Editing an antibody Fv against the bacterial protein YagA

The starting design was an antibody Fv of 229 residues that had no dependable modelled position on its target, the bacterial protein YagA. Every structure and every effect on binding described here was a computed prediction, and none was measured.

The target sequence, possibly a single domain of YagA: MAIQSLQFRNGSVSLGDVFVSSWGYEQTNTYFYQVIALRGKKTAVLRRIAAQQVKADSAMSGELKPVLNDFKGEPVTRRICENHEHPSVSIDEYEQAYKTDPNESHFYSTGADRLLRPARGV

The starting design: VH: QVQLVQSGAEVKKPGASVKVSCKASGYDLDNDWFHWVRQAPGQGLEWMGRIFFEDGETKYAPRLQDRVTMTRDTSTSTVYMELSSLRSEDTAVYYCARLNPGKPSYWGQGTTVTVSS VL: DVVMTQSPLSLPVTLGQPASISCKSSQSLVDEDGNTRLNWFQQRPGQSPRRLIYWASKRDSGVPDRFSGSGSGTDFTLKISRVEAEDVGVYYCMQWIQFPYTFGQGTRLEIK

The predicted pose of the binder on its target:
């Protein structure tokens, strides 16, 4: 039986939901992930998806929206955390992503061009 | 209080295997990466690999990848490191650690493994 | 593998005086997003290592402000503004820009 949705204190998580991370020490890096499966009571399988620029504030900053179903990279399996304002997951030791509306735009800033398909590091 | 508690010291012969445990207590392990780092007597630190606790995904140092296996047991909040085909140069203190940037870091107390013929 | 080279390997210091430890990497530690992936660790005699600095310059919680990290690209420095007796130990830099993660050889700080 395929799980379609999970309920938490801080919201629900459904198949196809989008998560966004915003991280960096002296800049803002923005990545999007989409839920491709739910397992058990608390677990999501996510894949990174493409971003598109919807506003340029400068040559190296602006706003992004997710491009649904344009998957990049391999799936990751993460337990959903319910102790924040929104359901969230830890993508890597330095990167936390939270559930977002796929029509919401998100700020980015960087010293490098990341407009199409930014590569995740090593 | 949060702690990483490792299994006790081991004495092994060359060619044997050793499995060191690291039990986390005092916090929720969800979405945590655990590292294994070893230190030979009088020497510096060597990173051996890491494991993601939730799904068991691992990344190993290439020079050890043929001999090291890292696993975890979610029911006991424990991560393991097993090193096979032991040699005298594997004599070291073995540490587990949590090193997430922006979160408190923790190290186990270390496990001495002695490989002697 | 990224090679991390520390200097000096032995650092005798008078109490109350500053200390400076250099760490150089064989390639840039700046990731594609502009973050510098370098940690500093302290290992006191007979103890497990302890993280002092992450992201090259960010002090870990509970680390005294006499410790500071700086540097960019391939050249990094850990400074102790006024050395105290409890600072005796070995200091390691570590890169985590690519696998395998690698440490410098260590710098032994001693009170002379």
């Amino acid at each position: 039986m395929a799980i379609q949705s999970l309920q938490f204190r801080n919201g629900s998580v459904s198949l196809g939901d989008v998560f966004v991370s915003s991280w960096g020490y002296e800049q803002t890096n923005t990545y999007f992930y989409q839920v491709i499966a739910l397992r058990g009571k608390k677990t999501a399988v996510l894949r990174r998806i493409a971003a598109q620029q919807v506003k340029a504030d400068s040559a190296m900053s602006g706003e992004l929206k997710p491009v649904l179903n344009d998957f990049k990279g391999e799936p990751v399996t993460r337990r959903i955390c319910e102790n924040h304002e929104h359901p969230s997951v830890s993508i890597d030791e330095y990167e936390q992503a939270y559930k977002t509306d796929p029509n919401e735009s998100h700020f980015y800033s960087t010293g490098a061009d990341r407009l199409l398909r930014p590569a995740r590091g090593v | 209080q949060v702690q990483l508690v490792q299994s006790g010291a081991e004495v092994k012969k060359p060619g044997a295997s050793v499995k060191v445990s690291c039990k986390a207590s005092g916090y929720d392990l969800d979405n945590d990466w655990f590292h294994w780092v070893r230190q030979a007597p009088g020497q510096g630190l060597e990173w051996m690999g890491r494991i993601f606790f939730e799904d068991g995904e691992t990344k190993y140092a290439p020079r050890l990848q043929d001999r090291v296996t890292m696993t975890r047991d979610t029911s006991t909040s424990t991560v393991y490191m097993e090193l096979s085909s032991l040699r005298s140069e594997d004599t070291a203190v073995y540490y587990c650690a949590r090193l997430n940037p922006g979160k408190p870091s923790y190290w186990g107390q270390g496990t001495t493994v002695t490989v002697s013929s | 593998d990224v090679v991390m080279t520390q200097s000096p390997l032995s650092l005798p210091v008078t109490l109350g005086q500053p200390a400076s430890i250099s760490c150089k990497s064989s390639q840039s530690l700046v990731d594609e997003d502009g973050n510098t992936r370098l940690n500093w660790f302290q290992q006191r005699p007979g103890q497990s290592p302890r993280r002092l600095i992450y992201w090259a310059s960010k002090r870990d919680s509970g680390v005294p402000d006499r410790f500071s990290g700086s540097g960019s690209g391939t050249d990094f420095t850990l400074k102790i503004s006024r050395v105290e007796a409890e600072d005796v130990g070995v200091y390691y830099c570590m890169q985590w820009i690519q696998f395998p993660y690698t440490f410098g050889q260590g710098t032994r700080l001693e009170i002379k």

Binder residues are marked HC for the heavy chain or LC for the light chain, and unmarked residues belong to the target. Numbering is sequential along each chain and follows no antibody scheme. Each design was made from, and compared with, the best design up to that point, called the baseline.

For binding to the target, LC N35S was predicted to be harmful. The edit replaced an amide in CDR-L1 with a smaller hydroxyl side chain. Neither form could be placed reliably on YagA, so no contact explained the difference.

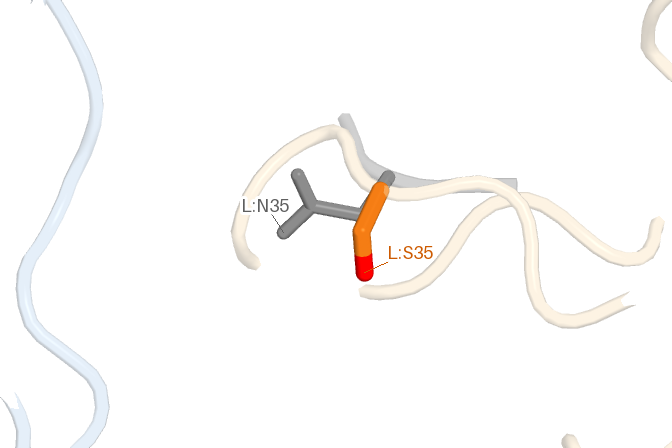
LC N35S with the old binder laid onto the new pose, the old side chain gray and the new one orange; target residues, blue in the close-ups, are too distant to appear here. Only one of the repeated predictions is pictured each time, with dashes for its possible hydrogen bonds; a bond that most other predictions lack is treated as absent in the text.

Taken alone, HC N31M gave a design expected to bind more tightly than the baseline. The Fv now took a definite position, with the CDR-H1 methionine lying against target Cys81, Gln96 and the strand residues Ser88, Val89 and Ser90. A long, flexible, nonpolar side chain probably fitted this surface better than a short amide. The edit was carried forward.

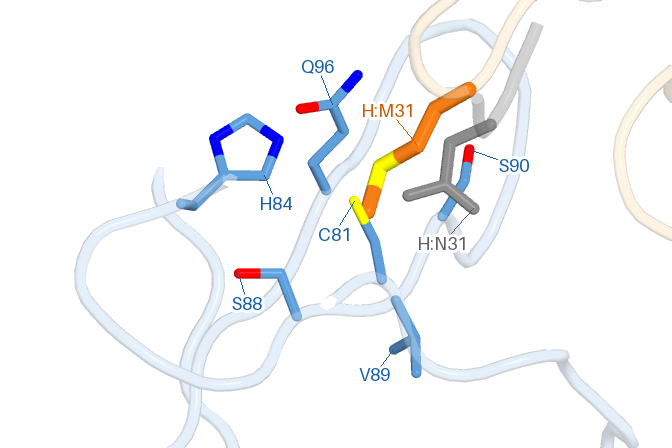
HC N31M, with the old binder laid onto the new pose, beside target Cys81, His84, Ser88, Val89, Ser90 and Gln96.

Against the target, the HC E54N/LC D33N form was predicted to perform better than the baseline. In CDR-H2, HC Glu54 had made a salt bridge with Arg79. The asparagine instead rested on Arg78 and Arg79, with hydrogen bonds from its own backbone to Arg79 and to the backbone of that arginine. In CDR-L1, LC Asn33 kept the aspartate's packing on Trp23 and Asn29, its backbone hydrogen bond to Gln27 and its hydrogen bond to Tyr31, although it no longer packed on that ring.

Elsewhere, HC Phe52 reached Arg78 and LC Trp55 reached Gly24, while HC Asp30 lost a hydrogen bond to His84. Each edit removed a negative charge while preserving hydrogen bonding ability, but neither could be credited separately. Both entered the baseline.

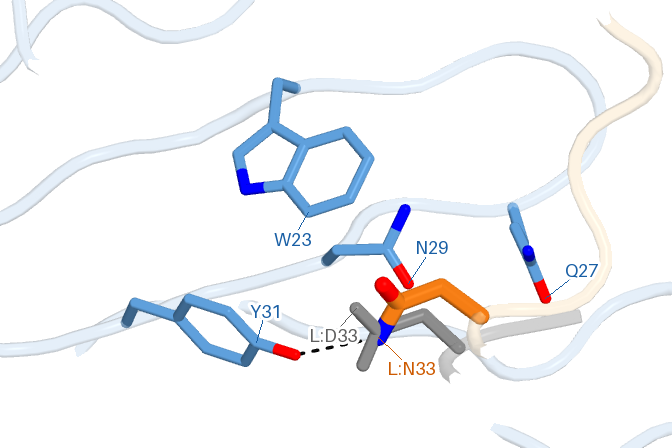
LC D33N among target Trp23, Gln27, Asn29 and Tyr31.

The reversion HC M31N was harmful to predicted binding. Asparagine still met Cys81 and Ser90 but gave up Ser88, Val89 and Gln96. This supported the inference that methionine was useful for its reach across the strand.

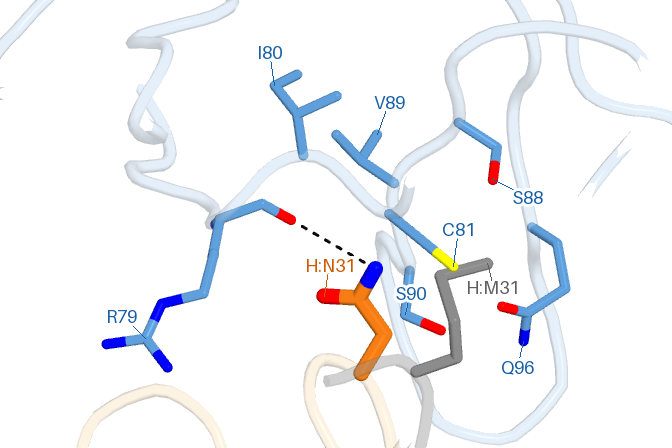
HC M31N beside target Cys81, Ser88, Val89, Ser90 and Gln96.

On its own, LC K58D was expected to make binding far weaker than the baseline's. The CDR-L2 lysine had leaned on Tyr25, and the aspartate kept that contact while adding a salt bridge to Arg114. The contacts therefore did not explain the large loss, although lysine's long aliphatic stem and positive charge may have suited an aromatic neighbour better.

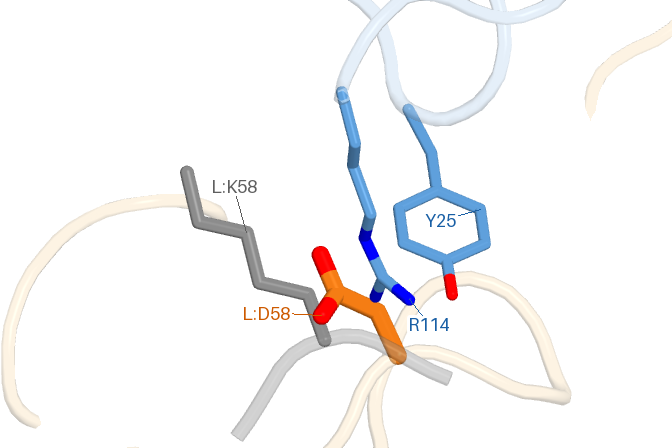
LC K58D with target Tyr25 and Arg114.

The HC M31T form performed worse than the baseline in the model. Threonine only grazed Cys81, Ser90 and Gln96, and it missed Ser88 and Val89. Being short and branched near the backbone, it apparently could not cover the surface that methionine had spanned.

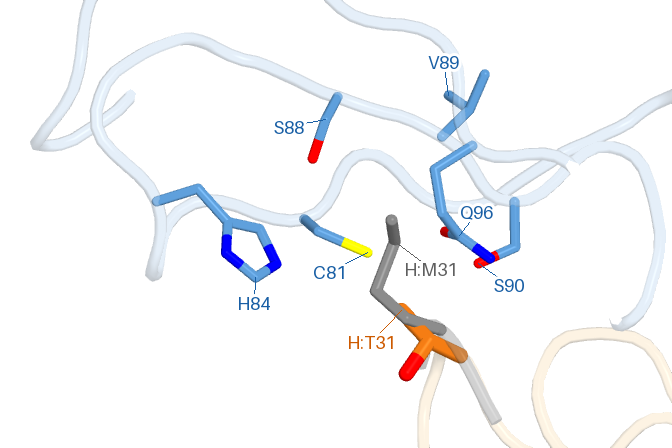
HC M31T beside target Cys81, His84, Ser88, Val89, Ser90 and Gln96.

For binding, HC D28T/LC W96P was computed to be very harmful. HC Asp28 in CDR-H1 had sat against Cys81 and Asn83, and LC Trp96 in CDR-L3 against Tyr94. After the edits, the placement of the Fv became uncertain. Proline removed a large aromatic surface and may have reshaped its loop, but the damage could not be assigned to either edit alone.

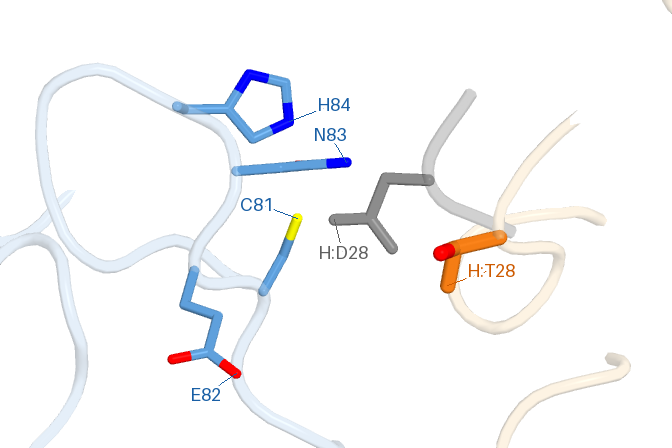
HC D28T near the target loop of Cys81, Glu82, Asn83 and His84.

The LC N33Y/S57K design was predicted to bind less tightly than the baseline. LC Tyr33 packed against Trp23 and Tyr31 and retained the backbone bond to Gln27, but it lost the Asn29 contact and the hydrogen bond to Tyr31. In CDR-L2, LC Lys57 merely brushed Tyr25 and Glu26, as serine had. HC Asp30 gained Cys81, while HC Phe52 left Arg78 and LC Trp55 left Gly24. The local changes pointed toward the tyrosine, although the pairing left the cause open.

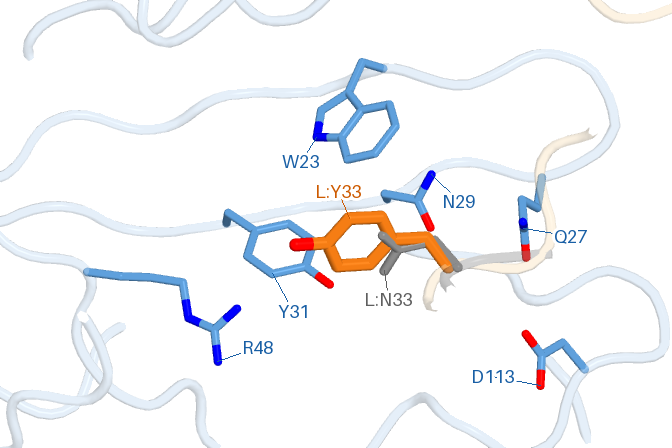
LC N33Y with target Trp23, Gln27, Asn29, Tyr31, Arg48 and Asp113.

Against the target, the LC W96Y form was modelled as worse than the baseline. Tryptophan had rested on Tyr94, whereas tyrosine made no consistent contact with YagA. Aromatic character alone seemed insufficient, probably because the larger indole was needed to close the gap.

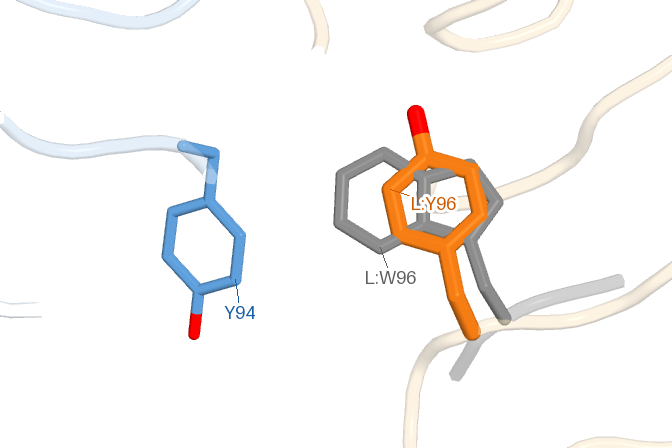
LC W96Y and target Tyr94.

Together, HC D28N/LC G34H were detrimental to computed binding. HC Asn28 exchanged the aspartate's packing on Cys81 and Asn83 for a hydrogen bond to Asn83. In CDR-L1, LC His34 stayed at the fringe of Gln27, like the glycine before it. Either the lost packing or the loss of glycine's backbone freedom could have been responsible.

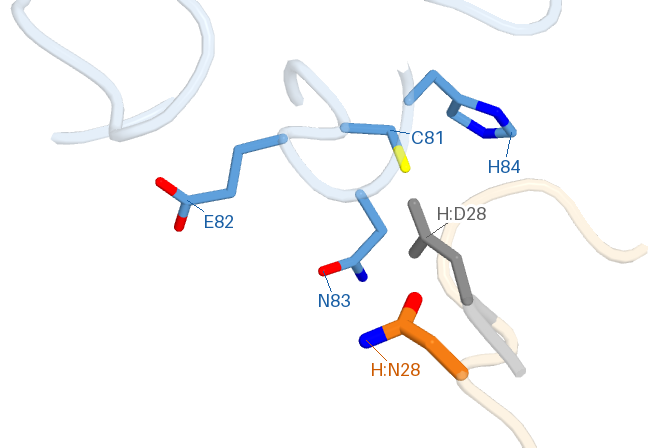
HC D28N near target Cys81, Glu82, Asn83 and His84.

Taken alone, the LC W55N variant was expected to bind far less tightly than the baseline. This CDR-L2 tryptophan had covered Trp23, Gly24, Tyr25 and Tyr94, joining separate stretches of the target through one ring system. With asparagine there, the Fv no longer had a well-defined position. A small polar amide was presumably a poor partner for so aromatic a patch.

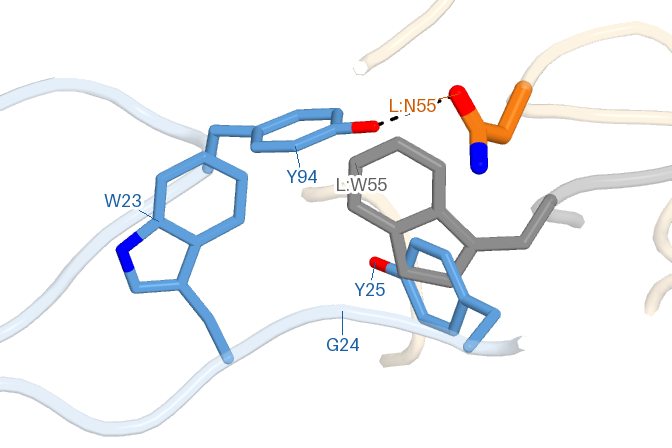
LC W55N with target Trp23, Gly24, Tyr25 and Tyr94.

The LC Y101F form performed far worse than the baseline in the prediction. The CDR-L3 tyrosine had made only slight contact with Glu93. Phenylalanine had no lasting target contact, and LC Asn33 lost its backbone hydrogen bond to Gln27. The hydroxyl may have offered a polar partner to the glutamate, although such modest contact changes did not fully explain the size of the loss.

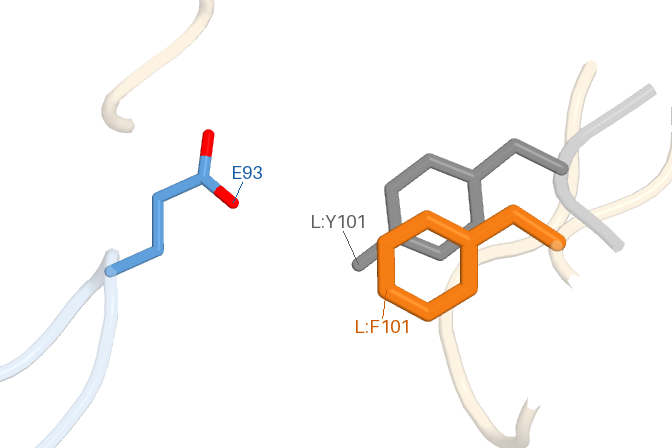
LC Y101F and target Glu93.

For binding to the target, HC F52L was predicted to be beneficial. In CDR-H2, phenylalanine had touched Arg78 and Ser90, and leucine retained only Arg78. Around it, HC Asp30 gained packing on Cys81 and a hydrogen bond to His84, and HC Asp55 came against Arg78. HC His35 lost its packing on Glu93, as did LC Trp55 on Gly24. The smaller nonpolar side chain may have let neighbouring heavy-chain residues settle closer. This design became the baseline.

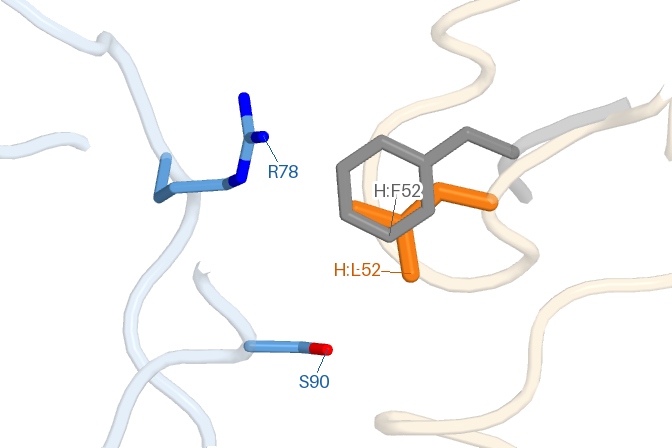
HC F52L with target Arg78 and Ser90.

The HC P101F/LC N33Q design was expected to bind about as tightly as the baseline. In CDR-H3, phenylalanine preserved proline's packing on Glu93 and Tyr94 and added a backbone-to-backbone hydrogen bond with Glu93, while HC Asn100 lost its bond to that backbone. LC Gln33 kept the asparagine's interactions and also packed on Tyr31. An exchange of hydrogen bonds and a conserved amide plausibly changed little, though opposing effects could have cancelled. Neither edit was kept.

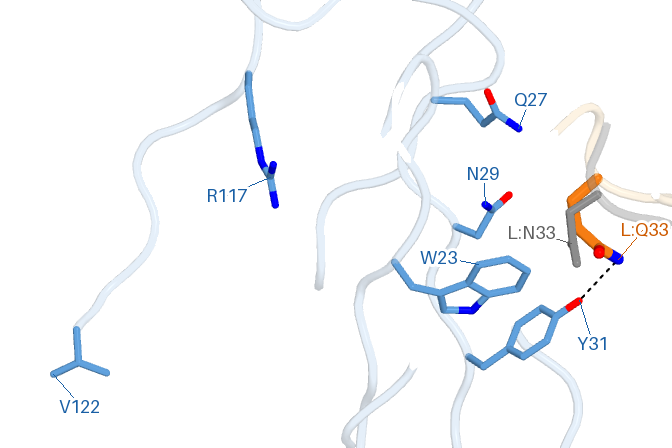
LC N33Q with target Trp23, Gln27, Asn29, Tyr31, Arg117 and Val122.

Against the target, the LC N35V form was computed to be on a par with the baseline. Asparagine had skimmed Trp23, Gly24, Tyr25, Gln27 and Asn29, and valine stayed just within reach of Trp23, Gln27 and Asn29. The amide thus seemed dispensable when replaced by a group of similar size. The baseline was unchanged.

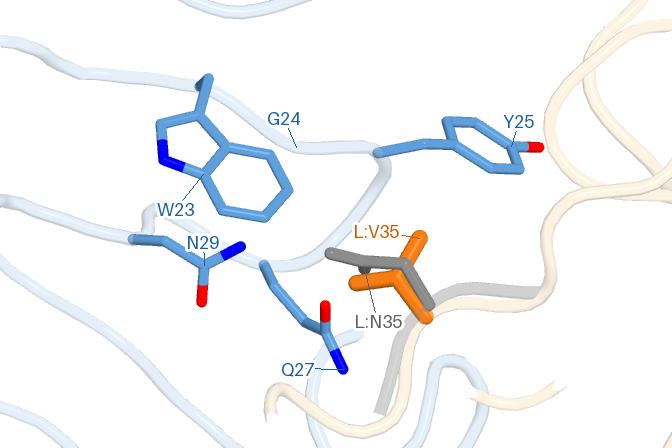
LC N35V beside target Trp23, Gly24, Tyr25, Gln27 and Asn29.

The combination HC M31N/LC Y101R was harmful to modelled binding. HC Asn31 hydrogen-bonded to Ser88 and the backbone of Ser90 and still packed on Cys81, Ser90 and Gln96, but it lost methionine's packing on His84, Ser88 and Val89. LC Tyr101, which in this baseline hydrogen-bonded to Glu93, gave way to an arginine that formed a salt bridge there. HC Asp30 moved its hydrogen bond from His84 to Asn83. Since HC M31N had already been unfavorable alone, it probably contributed, and the arginine's own effect remained unknown.

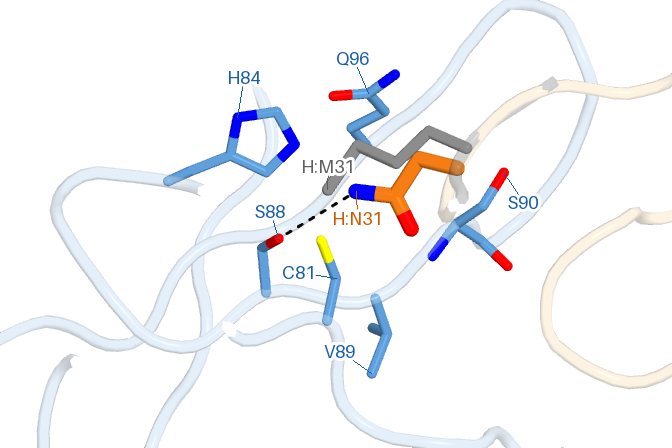
HC M31N with target Cys81, His84, Ser88, Val89, Ser90 and Gln96.

By itself, LC N35W was predicted to loosen binding relative to the baseline. Tryptophan turned glancing contacts into firm packing on Trp23, Gly24, Tyr25 and Gln27, but LC Asn33 lost its packing on Asn29. The bulky ring may have disturbed the fit of CDR-L1. With serine also unfavorable in the starting design and valine tolerated, the position appeared to prefer an intermediate size.

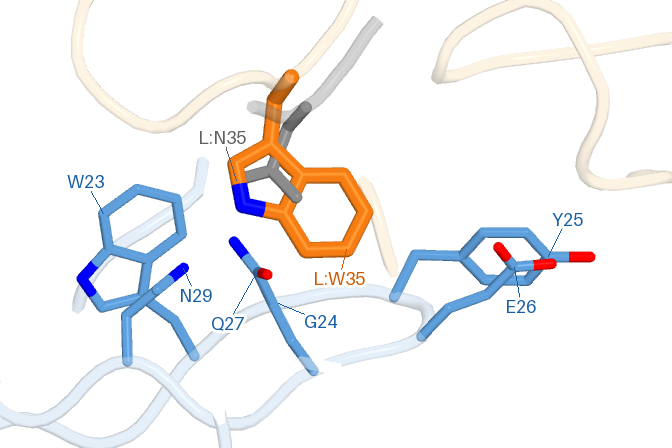
LC N35W beside target Trp23, Gly24, Tyr25, Glu26, Gln27 and Asn29.

The best design overall carried HC N31M/F52L/E54N and LC D33N. Its predicted binding was far better than that of the starting design, and its interface was modelled with confidence.

Its sequence: VH: QVQLVQSGAEVKKPGASVKVSCKASGYDLDMDWFHWVRQAPGQGLEWMGRILFNDGETKYAPRLQDRVTMTRDTSTSTVYMELSSLRSEDTAVYYCARLNPGKPSYWGQGTTVTVSS VL: DVVMTQSPLSLPVTLGQPASISCKSSQSLVDENGNTRLNWFQQRPGQSPRRLIYWASKRDSGVPDRFSGSGSGTDFTLKISRVEAEDVGVYYCMQWIQFPYTFGQGTRLEIK

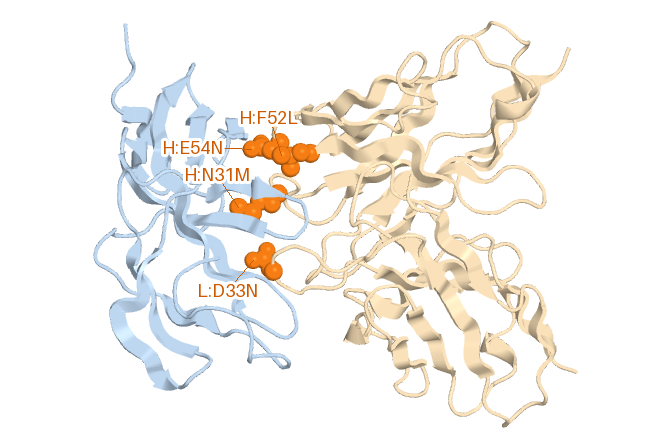
The whole final complex, with the target pale blue, the binder pale orange and the side chains that differ from the start as orange spheres.

On the heavy chain, the predictions favored a long nonpolar side chain, HC Met31, across Cys81 and the Ser88 to Ser90 strand, with HC Asp28 and HC Asp30 hydrogen-bonding to Asn83 and His84. Facing Arg78 and Arg79, they preferred HC Leu52 to phenylalanine, alongside backbone hydrogen bonding by HC Asn54 and HC Asp55 and a salt bridge from HC Glu57. The acidic Asp92 and Glu93 were met by the charge of HC Arg50 and the ring of HC Trp33, and Glu93 also took hydrogen bonds from HC His35 and HC Asn100.

On the light chain, the predictions favored large rings against the target's aromatic patch, with LC Trp55 on Trp23, Tyr25 and Tyr94 and LC Trp96 on Tyr94. They also favored LC Lys58 beside Tyr25 and the hydroxyl of LC Tyr101 beside Glu93, and the leading designs had an amide at LC 33 bonded to Tyr31. The changes to avoid were shortening HC Met31, shrinking either of those tryptophans, making LC 58 acidic, removing the LC Tyr101 hydroxyl, and placing a very small or bulky residue at LC 35. An added salt bridge or broader packing was not in itself enough to improve predicted binding.